Binding the tail completion protein gp17 from Bacillaceae at this site posed a problem of mixed chemistry. Aromatic and aliphatic side chains lay close to a strongly acidic stretch and to exposed backbone, so a binder had to cover greasy surface while accommodating charges and hydrogen-bonding groups.

Target sequence: MSDIGTEELQIAIYNQLKAQGLNVYSTVLPKEYSFPMVKMEEEYLTDQSTKNKIHWEIYHVLHIFSLSKSKEEINEYNQKVIQALREPFELMNGFYVSKSRLDYLQTLREEDAFHGVLRFTFTISKG

The starting design was a 75-residue minibinder that met the target with two helices.

Starting sequence: SEEKRRRREAIYDAYGPELEALARLFRPLKRALREALRDADPESAERIRRFLIALDDAYSQLERRFLRELIAVDQ

In silico complex, binder last:
């Protein structure tokens, strides 16, 4: 069981996004992939954790891809991701997200797709 | 079409093994980081954290190329 809730956070993010009806991948893309999609990057700790280990900040980057010719689809996906993750939420094993911050959102027109990049910083606490 | 399917399979064969190899490194390194933090060993934790960042950069760059090639087939 994780002392800092990183695995619990990853599971919760995946589940929150699926509950919004989003197409989410957290591992190497399977051959049955489809667009639009949310691809979760691997999370990692910052060195901002306290010595008592009650609070941790974890960065999570999410990538969104849309093959639509208009921005409507990626804008909708961006908003659903933000809505799913913006508010505090409970995690397994007594952990919870006490604070969620959207650090940036950038949407780019790439050659053949719209690409959204969202970074969140989550503060993880244990009661 | 079957031609698009064959092209996608070739892209998976070219990129898949390296993506999987990089992906396998994350779990043991994340475990090692948790242990270093639990043991209050900040020098080890910092070394592992820096390696995880570099690993994530390498994985993300490779995955971006992989996705670009797949999208080009789907056009």
């Amino acid at each position: 069981m994780s002392d800092i809730g990183t695995e619990e956070l990853q599971i919760a993010i995946y589940n929150q996004l699926k509950a919004q009806g989003l197409n989410v991948y957290s591992t190497v893309l399977p051959k049955e992939y489809s667009f639009p999609m949310v691809k979760m990057e691997e999370e990692y700790l910052t060195d901002q954790s306290t010595k008592n280990k009650i609070h941790w900040e974890i960065y999570h980057v999410l990538h969104i891809f849309s093959l639509s010719k208009s921005k409507e689809e990626i804008n909708e996906y961006n908003q659903k991701v933000i809505q799913a993750l913006r508010e505090p939420f409970e995690l397994m094993n007594g952990f919870y997200v006490s604070k969620s911050r959207l650090d940036y959102l950038q949407t780019l027109r790439e050659e053949d797709a719209f690409h959204g990049v969202l970074r969140f910083t989550f503060t993880i606490s244990k009661g | 079409s079957e031609e698009k399917r064959r092209r996608r399979e070739a892209i998976y064969d070219a990129y898949g093994p390296e993506l999987e190899a990089l992906a396998r490194l994350f779990r043991p390194l994340k475990r090692a980081l948790r242990e270093a933090l639990r043991d209050a060993d900040p020098e080890s934790a910092e070394r592992i954290r820096r390696f995880l960042i570099a690993l994530d950069d390498a994985y993300s760059q490779l995955e971006r190329r992989f996705l670009r090639e797949l999208i080009a087939v789907d056009q």

All structures and binding effects here, however believable, were computed rather than measured. Each variant was built on, and compared with, the best design up to that point, called the parent. Replacements always refer to the binder.

## Variant 1: D39Q/E46L/I71L

D39Q/E46L/I71L was a poorer predicted binder, and the starting design remained the parent. Binder D39 and E46 had made no steady target contact, while I71, in the second helix, had rested on target F35, L67 and D112. The variant could not be placed on the target with confidence, so there were no new contacts to interpret and no single replacement to blame.

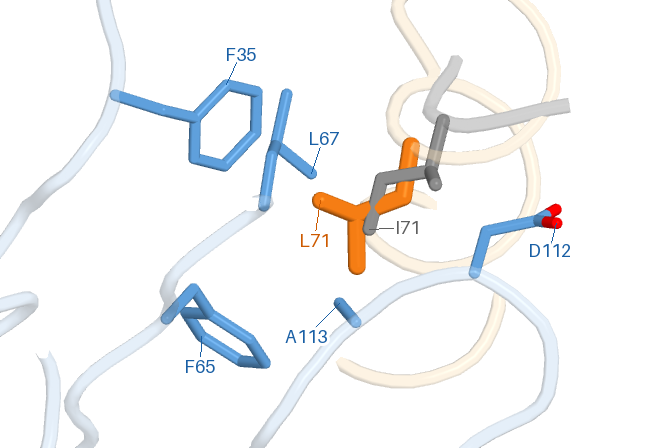
I71L beside target F35, F65, L67, D112 and A113, with the old side chain in gray, the new one in orange and target residues in blue. Only one of the repeated predictions is pictured each time, with dashes for its possible hydrogen bonds; the description keeps to bonds found in a majority of the models.

## Variant 2: E63D

With E63D, the modelled interaction got much stronger, and this became the parent. Binder E63, in the second helix, had lain against target K39 and formed a salt bridge with it. Aspartate, one methylene shorter, kept the salt bridge without the packing. Binder R64 also gained contact with target F65 and a salt bridge to E110, although a few contacts elsewhere disappeared. The shorter acid may have let the helix settle more favorably while holding the same charge pair.

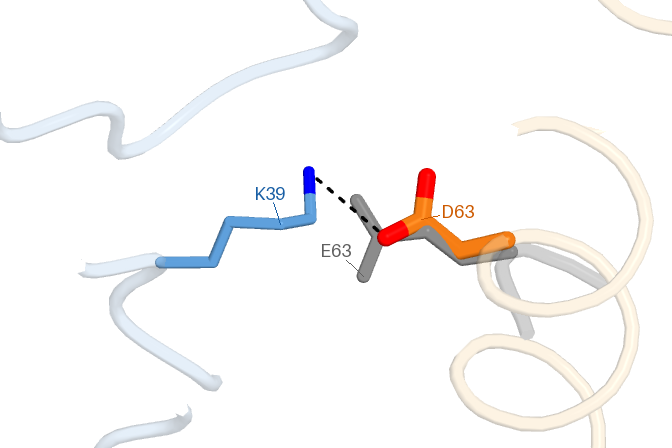
E63D next to target K39.

## Variant 3: Y12F

Y12F was predicted to bind more weakly and was not kept. In the first helix, binder Y12 had touched target L29 and K31 and hydrogen-bonded to the backbone of L29 and P30. Phenylalanine spread its contact across target L29, P30, K31 and Y33, but had no hydroxyl to bond with. Binder R8 also lost its hydrogen bond to the target K31 backbone. In this setting, the extra packing apparently did not repay the lost polar contacts.

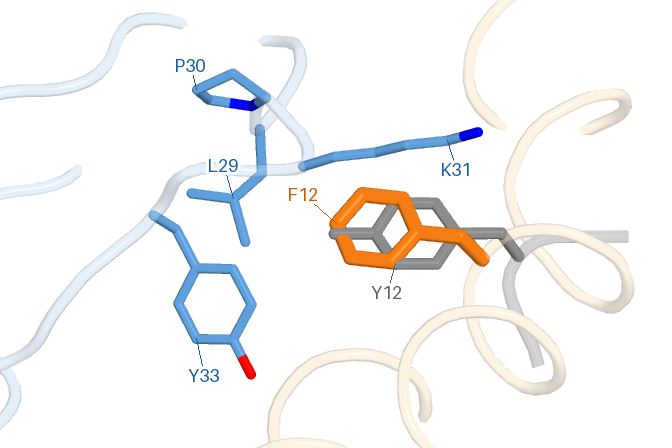
Y12F against target L29, P30, K31 and Y33.

## Variant 4: Y12F/I53N/D56S

Y12F/I53N/D56S was expected to be a stronger binder and took over as the parent. Binder F12 made the same contacts as in the previous variant, but the overall pose shifted. In the second helix, N53 kept the isoleucine's contact with target Y44 and added a hydrogen bond to the L45 backbone. Binder D56 had sat close to the like charge of target E41, whereas S56 bonded to the target E43 backbone and touched Y44.

Since Y12F alone had been unfavorable, the gain probably came from the other two replacements, which together removed a repulsion and engaged exposed backbone. Their separate shares were unknown.

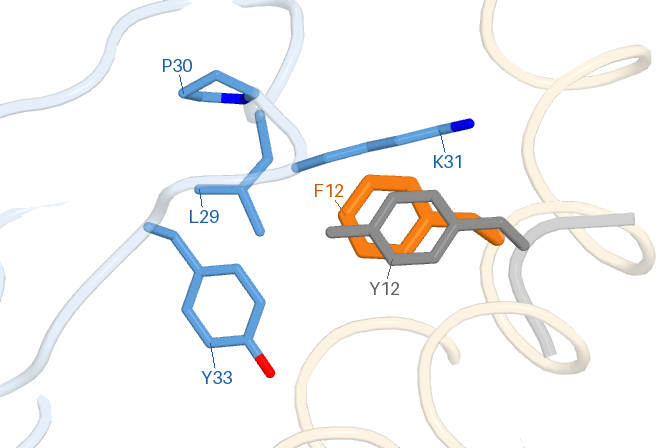
Y12F with target L29, P30, K31 and Y33 around it.

## Variant 5: A40G

A40G left predicted binding essentially unchanged, so the parent stayed. Binder position 40 lay in the loop between the helices, and neither alanine nor glycine made steady contact with the target. Removing the methyl group there seemed to matter little.

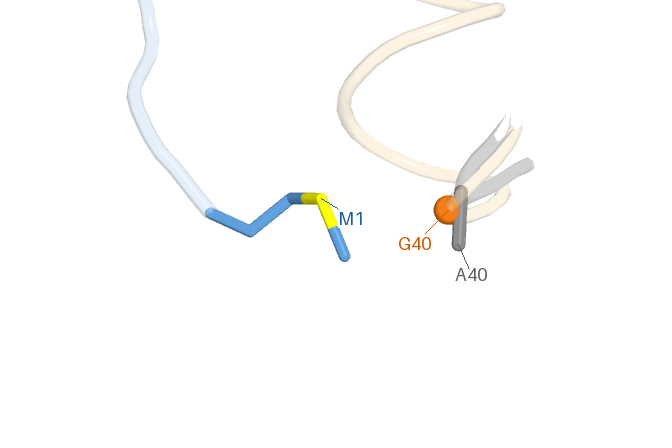
A40G shown with target M1.

## Variant 6: L33D/L37A/D57E

The modelled interaction got weaker with L33D/L37A/D57E, and the variant was dropped. In the first helix, binder L33 had contacted target I4 and W56, and L37 had also reached W56. Neither aspartate nor alanine held those contacts. In the second helix, D57 had packed against and hydrogen-bonded to target Y44, which E57 only grazed. Backbone bonds made by binder R49 and S56 went too. Stripping hydrophobic cover from the target was a plausible cost, but the three replacements could not be separated.

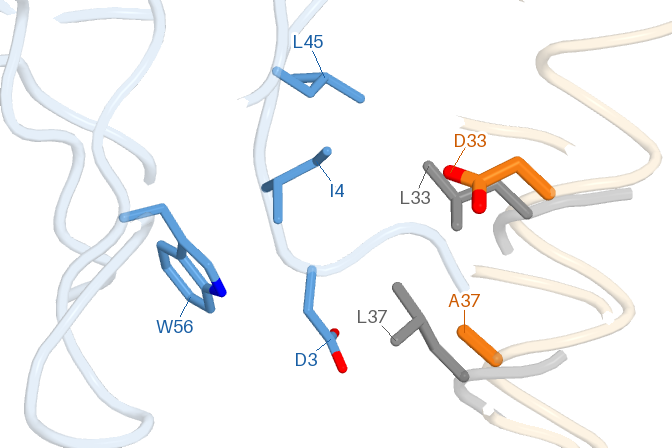
L33D and L37A near target D3, I4, L45 and W56.

## Variant 7: L67I

L67I was a better predicted binder and became the new parent. Both leucine and isoleucine at this second-helix position lay against target K39 and F65. Elsewhere, binder R49 gained contact with target T46, binder L33 left target W56, and binder D63 came near the like charge of target E41. These changes did not clearly explain the gain, though the beta-branched side chain may have fitted the same surface more snugly.

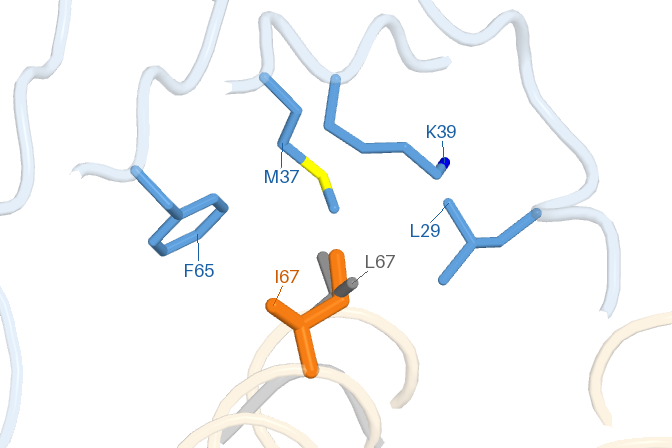
L67I among target L29, M37, K39 and F65.

## Variant 8: A23G/N53S/D74G

A23G/N53S/D74G was predicted to bind worse and was set aside. Binder A23 had only brushed target V28, so glycine gave up little contact. S53 lacked the asparagine's bond to the target L45 backbone and scarcely reached Y44. Near the end of the second helix, binder D74 had hydrogen-bonded to target Y33 and rested on Y33 and F35, all of which G74 lost. Either polar loss could have mattered, as could placing flexible glycines in helices.

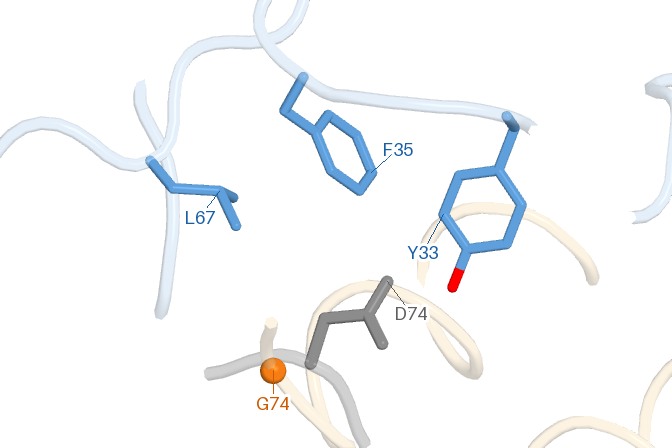
D74G beside target Y33, F35 and L67.

## Variant 9: D57A

Predicted binding was about the same with D57A, and the parent was retained. In this parent, binder D57 made only glancing contact with target Y44, and alanine did likewise. The carboxylate therefore appeared dispensable.

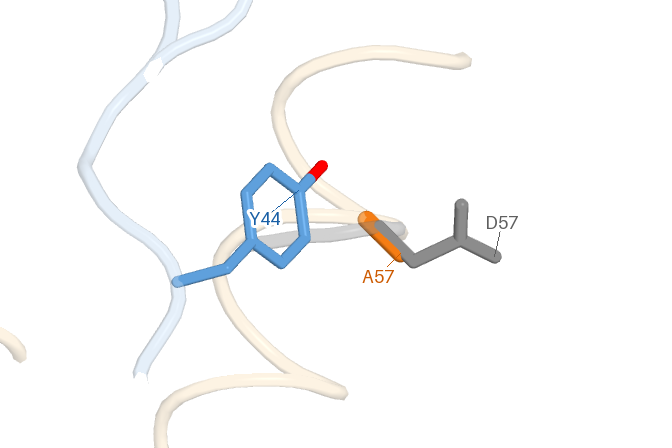
D57A next to target Y44.

## Variant 10: A23S/R49E/L70E

A23S/R49E/L70E was expected to be a weaker binder and was not carried forward. Binder S23 lost the alanine's faint contact with target V28. In the second helix, R49 had lain along target L45, T46 and D47, while E49 touched L45 and T50 and hydrogen-bonded to T50 and the D47 backbone. E70 kept the leucine's contact with target Y33 and added a hydrogen bond to it.

The pose shifted, however, and binder F12 and F26 lost contact with target Y33 and E42, respectively. Adding negative charge against an acidic target may have outweighed the new hydrogen bonds.

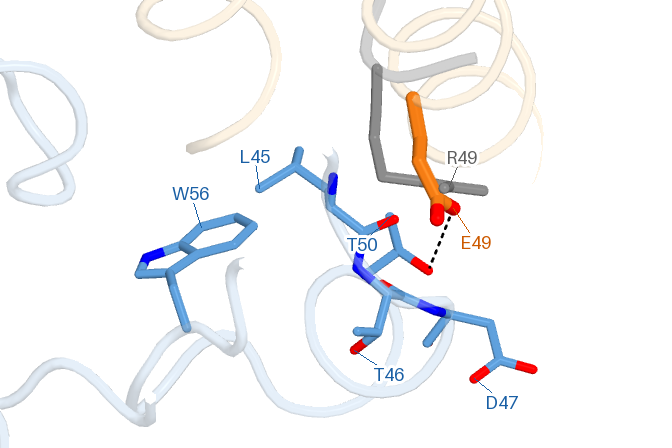
R49E with target L45, T46, D47, T50 and W56.

## Variant 11: Y59N

Y59N made no real difference to the modelled interaction, and the parent stood. Binder Y59, in the second helix, had touched target T27 and bonded to its backbone, whereas asparagine contacted target E42. Binder R31 gained a salt bridge to target E7, while binder F26 left target E42. Either the T27 contact was worth little or the rearrangement made up for it.

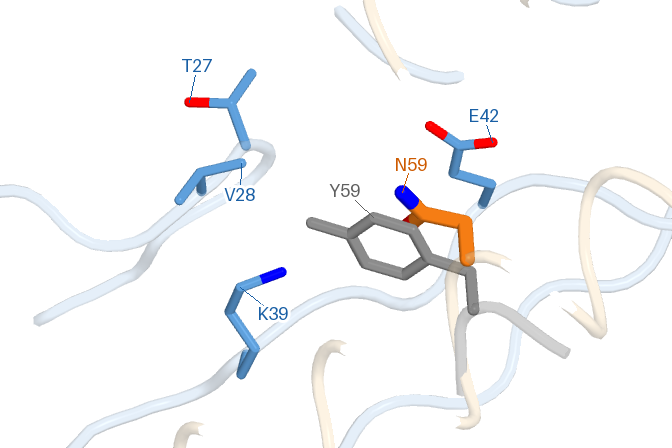
Y59N amid target T27, V28, K39 and E42.

## Variant 12: F26M

F26M was predicted to bind more weakly, so phenylalanine stayed. Both side chains at this first-helix position lay against target E42, and the small changes elsewhere offered no clear explanation. A rigid ring may have filled the space or supported the binder's fold better than flexible methionine.

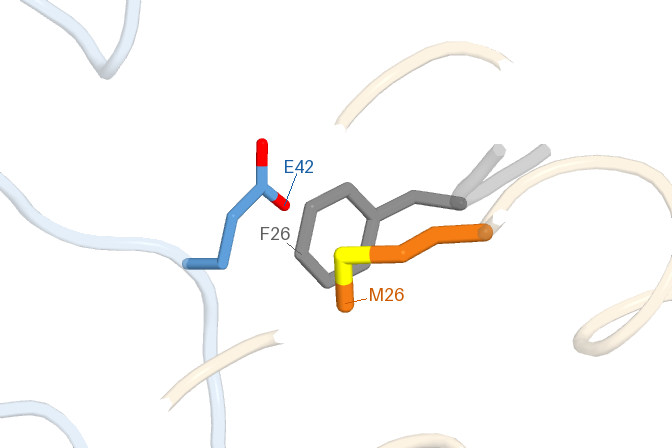
F26M against target E42.

## Variant 13: N53W/I71L/Q75Y

N53W/I71L/Q75Y was a poorer predicted binder and was discarded. Binder W53 covered target Y44, L45 and Y59 but gave up the asparagine's bond to the L45 backbone. Binder I71 had nestled among target F35, F65, L67, D112 and A113, and leucine kept these except D112. At the binder's C terminus, tyrosine touched target D112 just as glutamine had. The added aromatic bulk apparently did not compensate for what was lost, although no replacement was isolated.

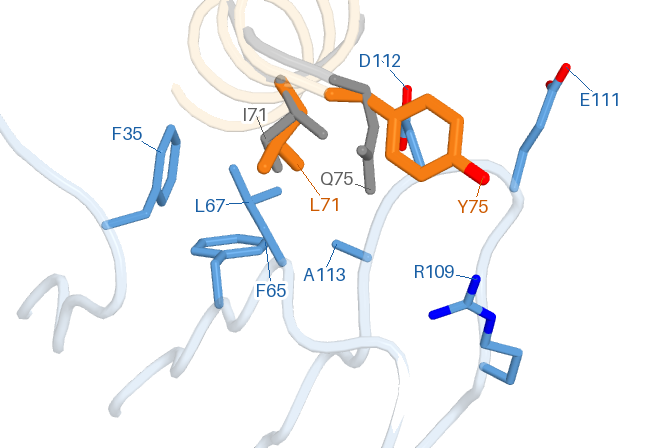
I71L and Q75Y near target F35, F65, L67, D112 and A113.

## Variant 14: D57N

With D57N, the design was predicted to bind about as well as the parent, which was kept. Where binder D57 had skimmed target Y44, N57 formed a hydrogen bond to it through the binder's own backbone. That bond needed no particular side chain, and the result agreed with D57A in suggesting a tolerant position.

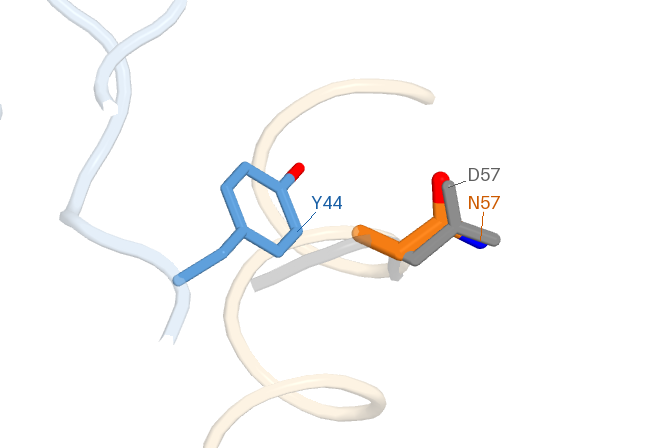
D57N beside target Y44.

## Variant 15: Y59P/R64W/I71V

Y59P/R64W/I71V was predicted to bind worse, leaving the parent in place. Binder P59 traded the tyrosine's contacts with target T27 for one with E42. W64 extended the arginine's contact with target F65 to H63 and H115. The smaller V71 still touched target F35 and F65 but no longer reached L67, D112 or A113, and binder S60 lost its hydrogen bond to target E41.

Asparagine had been tolerated at binder position 59, so losing tyrosine was an unlikely explanation by itself. Proline's disruption of a helix and valine's shorter reach were likelier suspects.

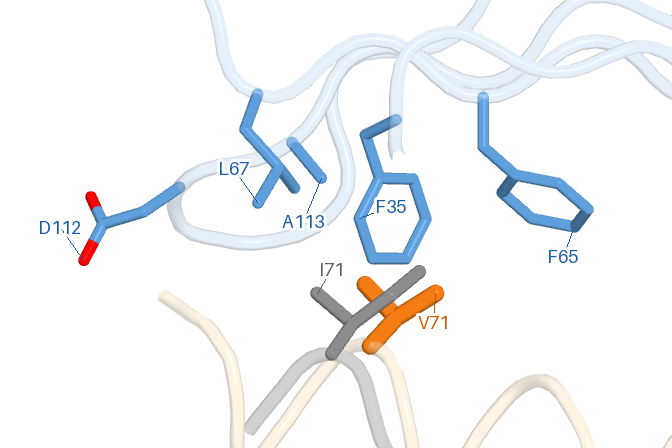
I71V with target F35, F65, L67, D112 and A113.

## Variant 16: R8Y

The modelled interaction got weaker with R8Y, which was not adopted. Binder R8, early in the first helix, had both lain against target Y33 and hydrogen-bonded to it. Tyrosine kept only the packing, and binder Y59 also let go of target T27. Arginine's hydrogen bond, and perhaps its positive charge, seemed to suit this spot better than another ring.

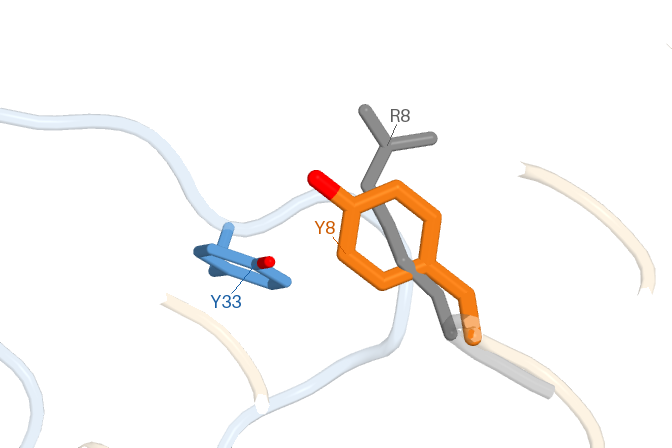
R8Y next to target Y33.

## Variant 17: L33W

L33W was neither a better nor a poorer predicted binder, so leucine remained. In this parent, binder L33 hardly reached target I4 and L45, while tryptophan made fuller contact with both. There was evidently room for a large side chain, but filling it brought no predicted benefit.

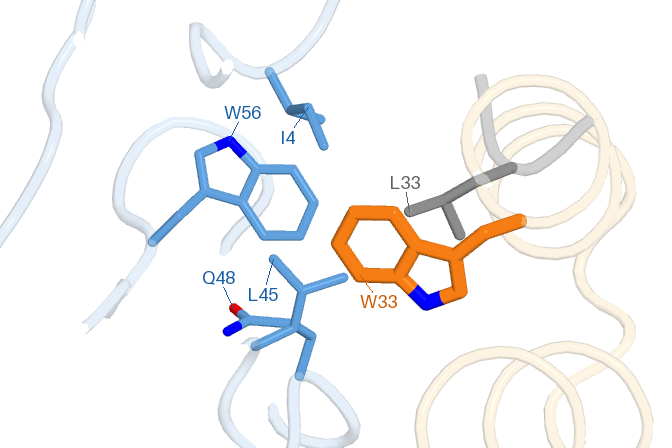
L33W near target I4, L45, Q48 and W56.

## The resulting design

The best design was variant 7, carrying Y12F/I53N/D56S/E63D/L67I. It had a confidently modelled interface and was predicted to bind much more tightly than the starting design.

Final sequence: SEEKRRRREAIFDAYGPELEALARLFRPLKRALREALRDADPESAERIRRFLNALSDAYSQLDRRFIRELIAVDQ

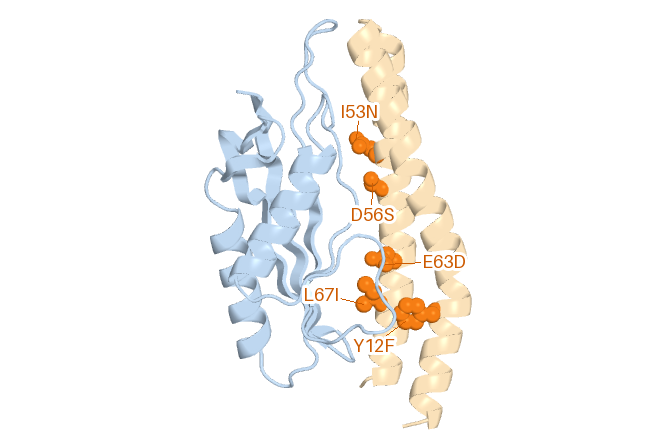
The whole final complex, with the target in pale blue, the binder in pale orange and side chains that differ from the start as orange spheres.

The predictions favored a binder whose second helix carried most of the interface. The clearest preferences were a short acid at binder position 63, paired with target K39, and isoleucine at 67, against target K39 and F65. Binder I71 covered the patch around target F35, F65 and L67, and every variant that changed it fared worse, though always alongside other replacements. Along target E41 to L45, the predictions favored neutral hydrogen-bonding side chains, with binder N53 and S56 engaging backbone and S60 bonding to target E41.

On the first helix, they favored arginine at position 8 against target Y33 and phenylalanine at 26 against target E42, next to the salt bridges from binder K30 to target E42 and E43. Binder F12 covered the target loop from L29 to Y33, but came through only in company with N53 and S56. Binder positions 40, 57 and 59 tolerated the single replacements tried, and 33 accepted a larger hydrophobic residue.

With less certainty, because the evidence came from combined replacements, the predictions argued against extra acids facing this acidic surface, glycine or proline within the helices, and exchanging hydrogen bonds for aromatic bulk.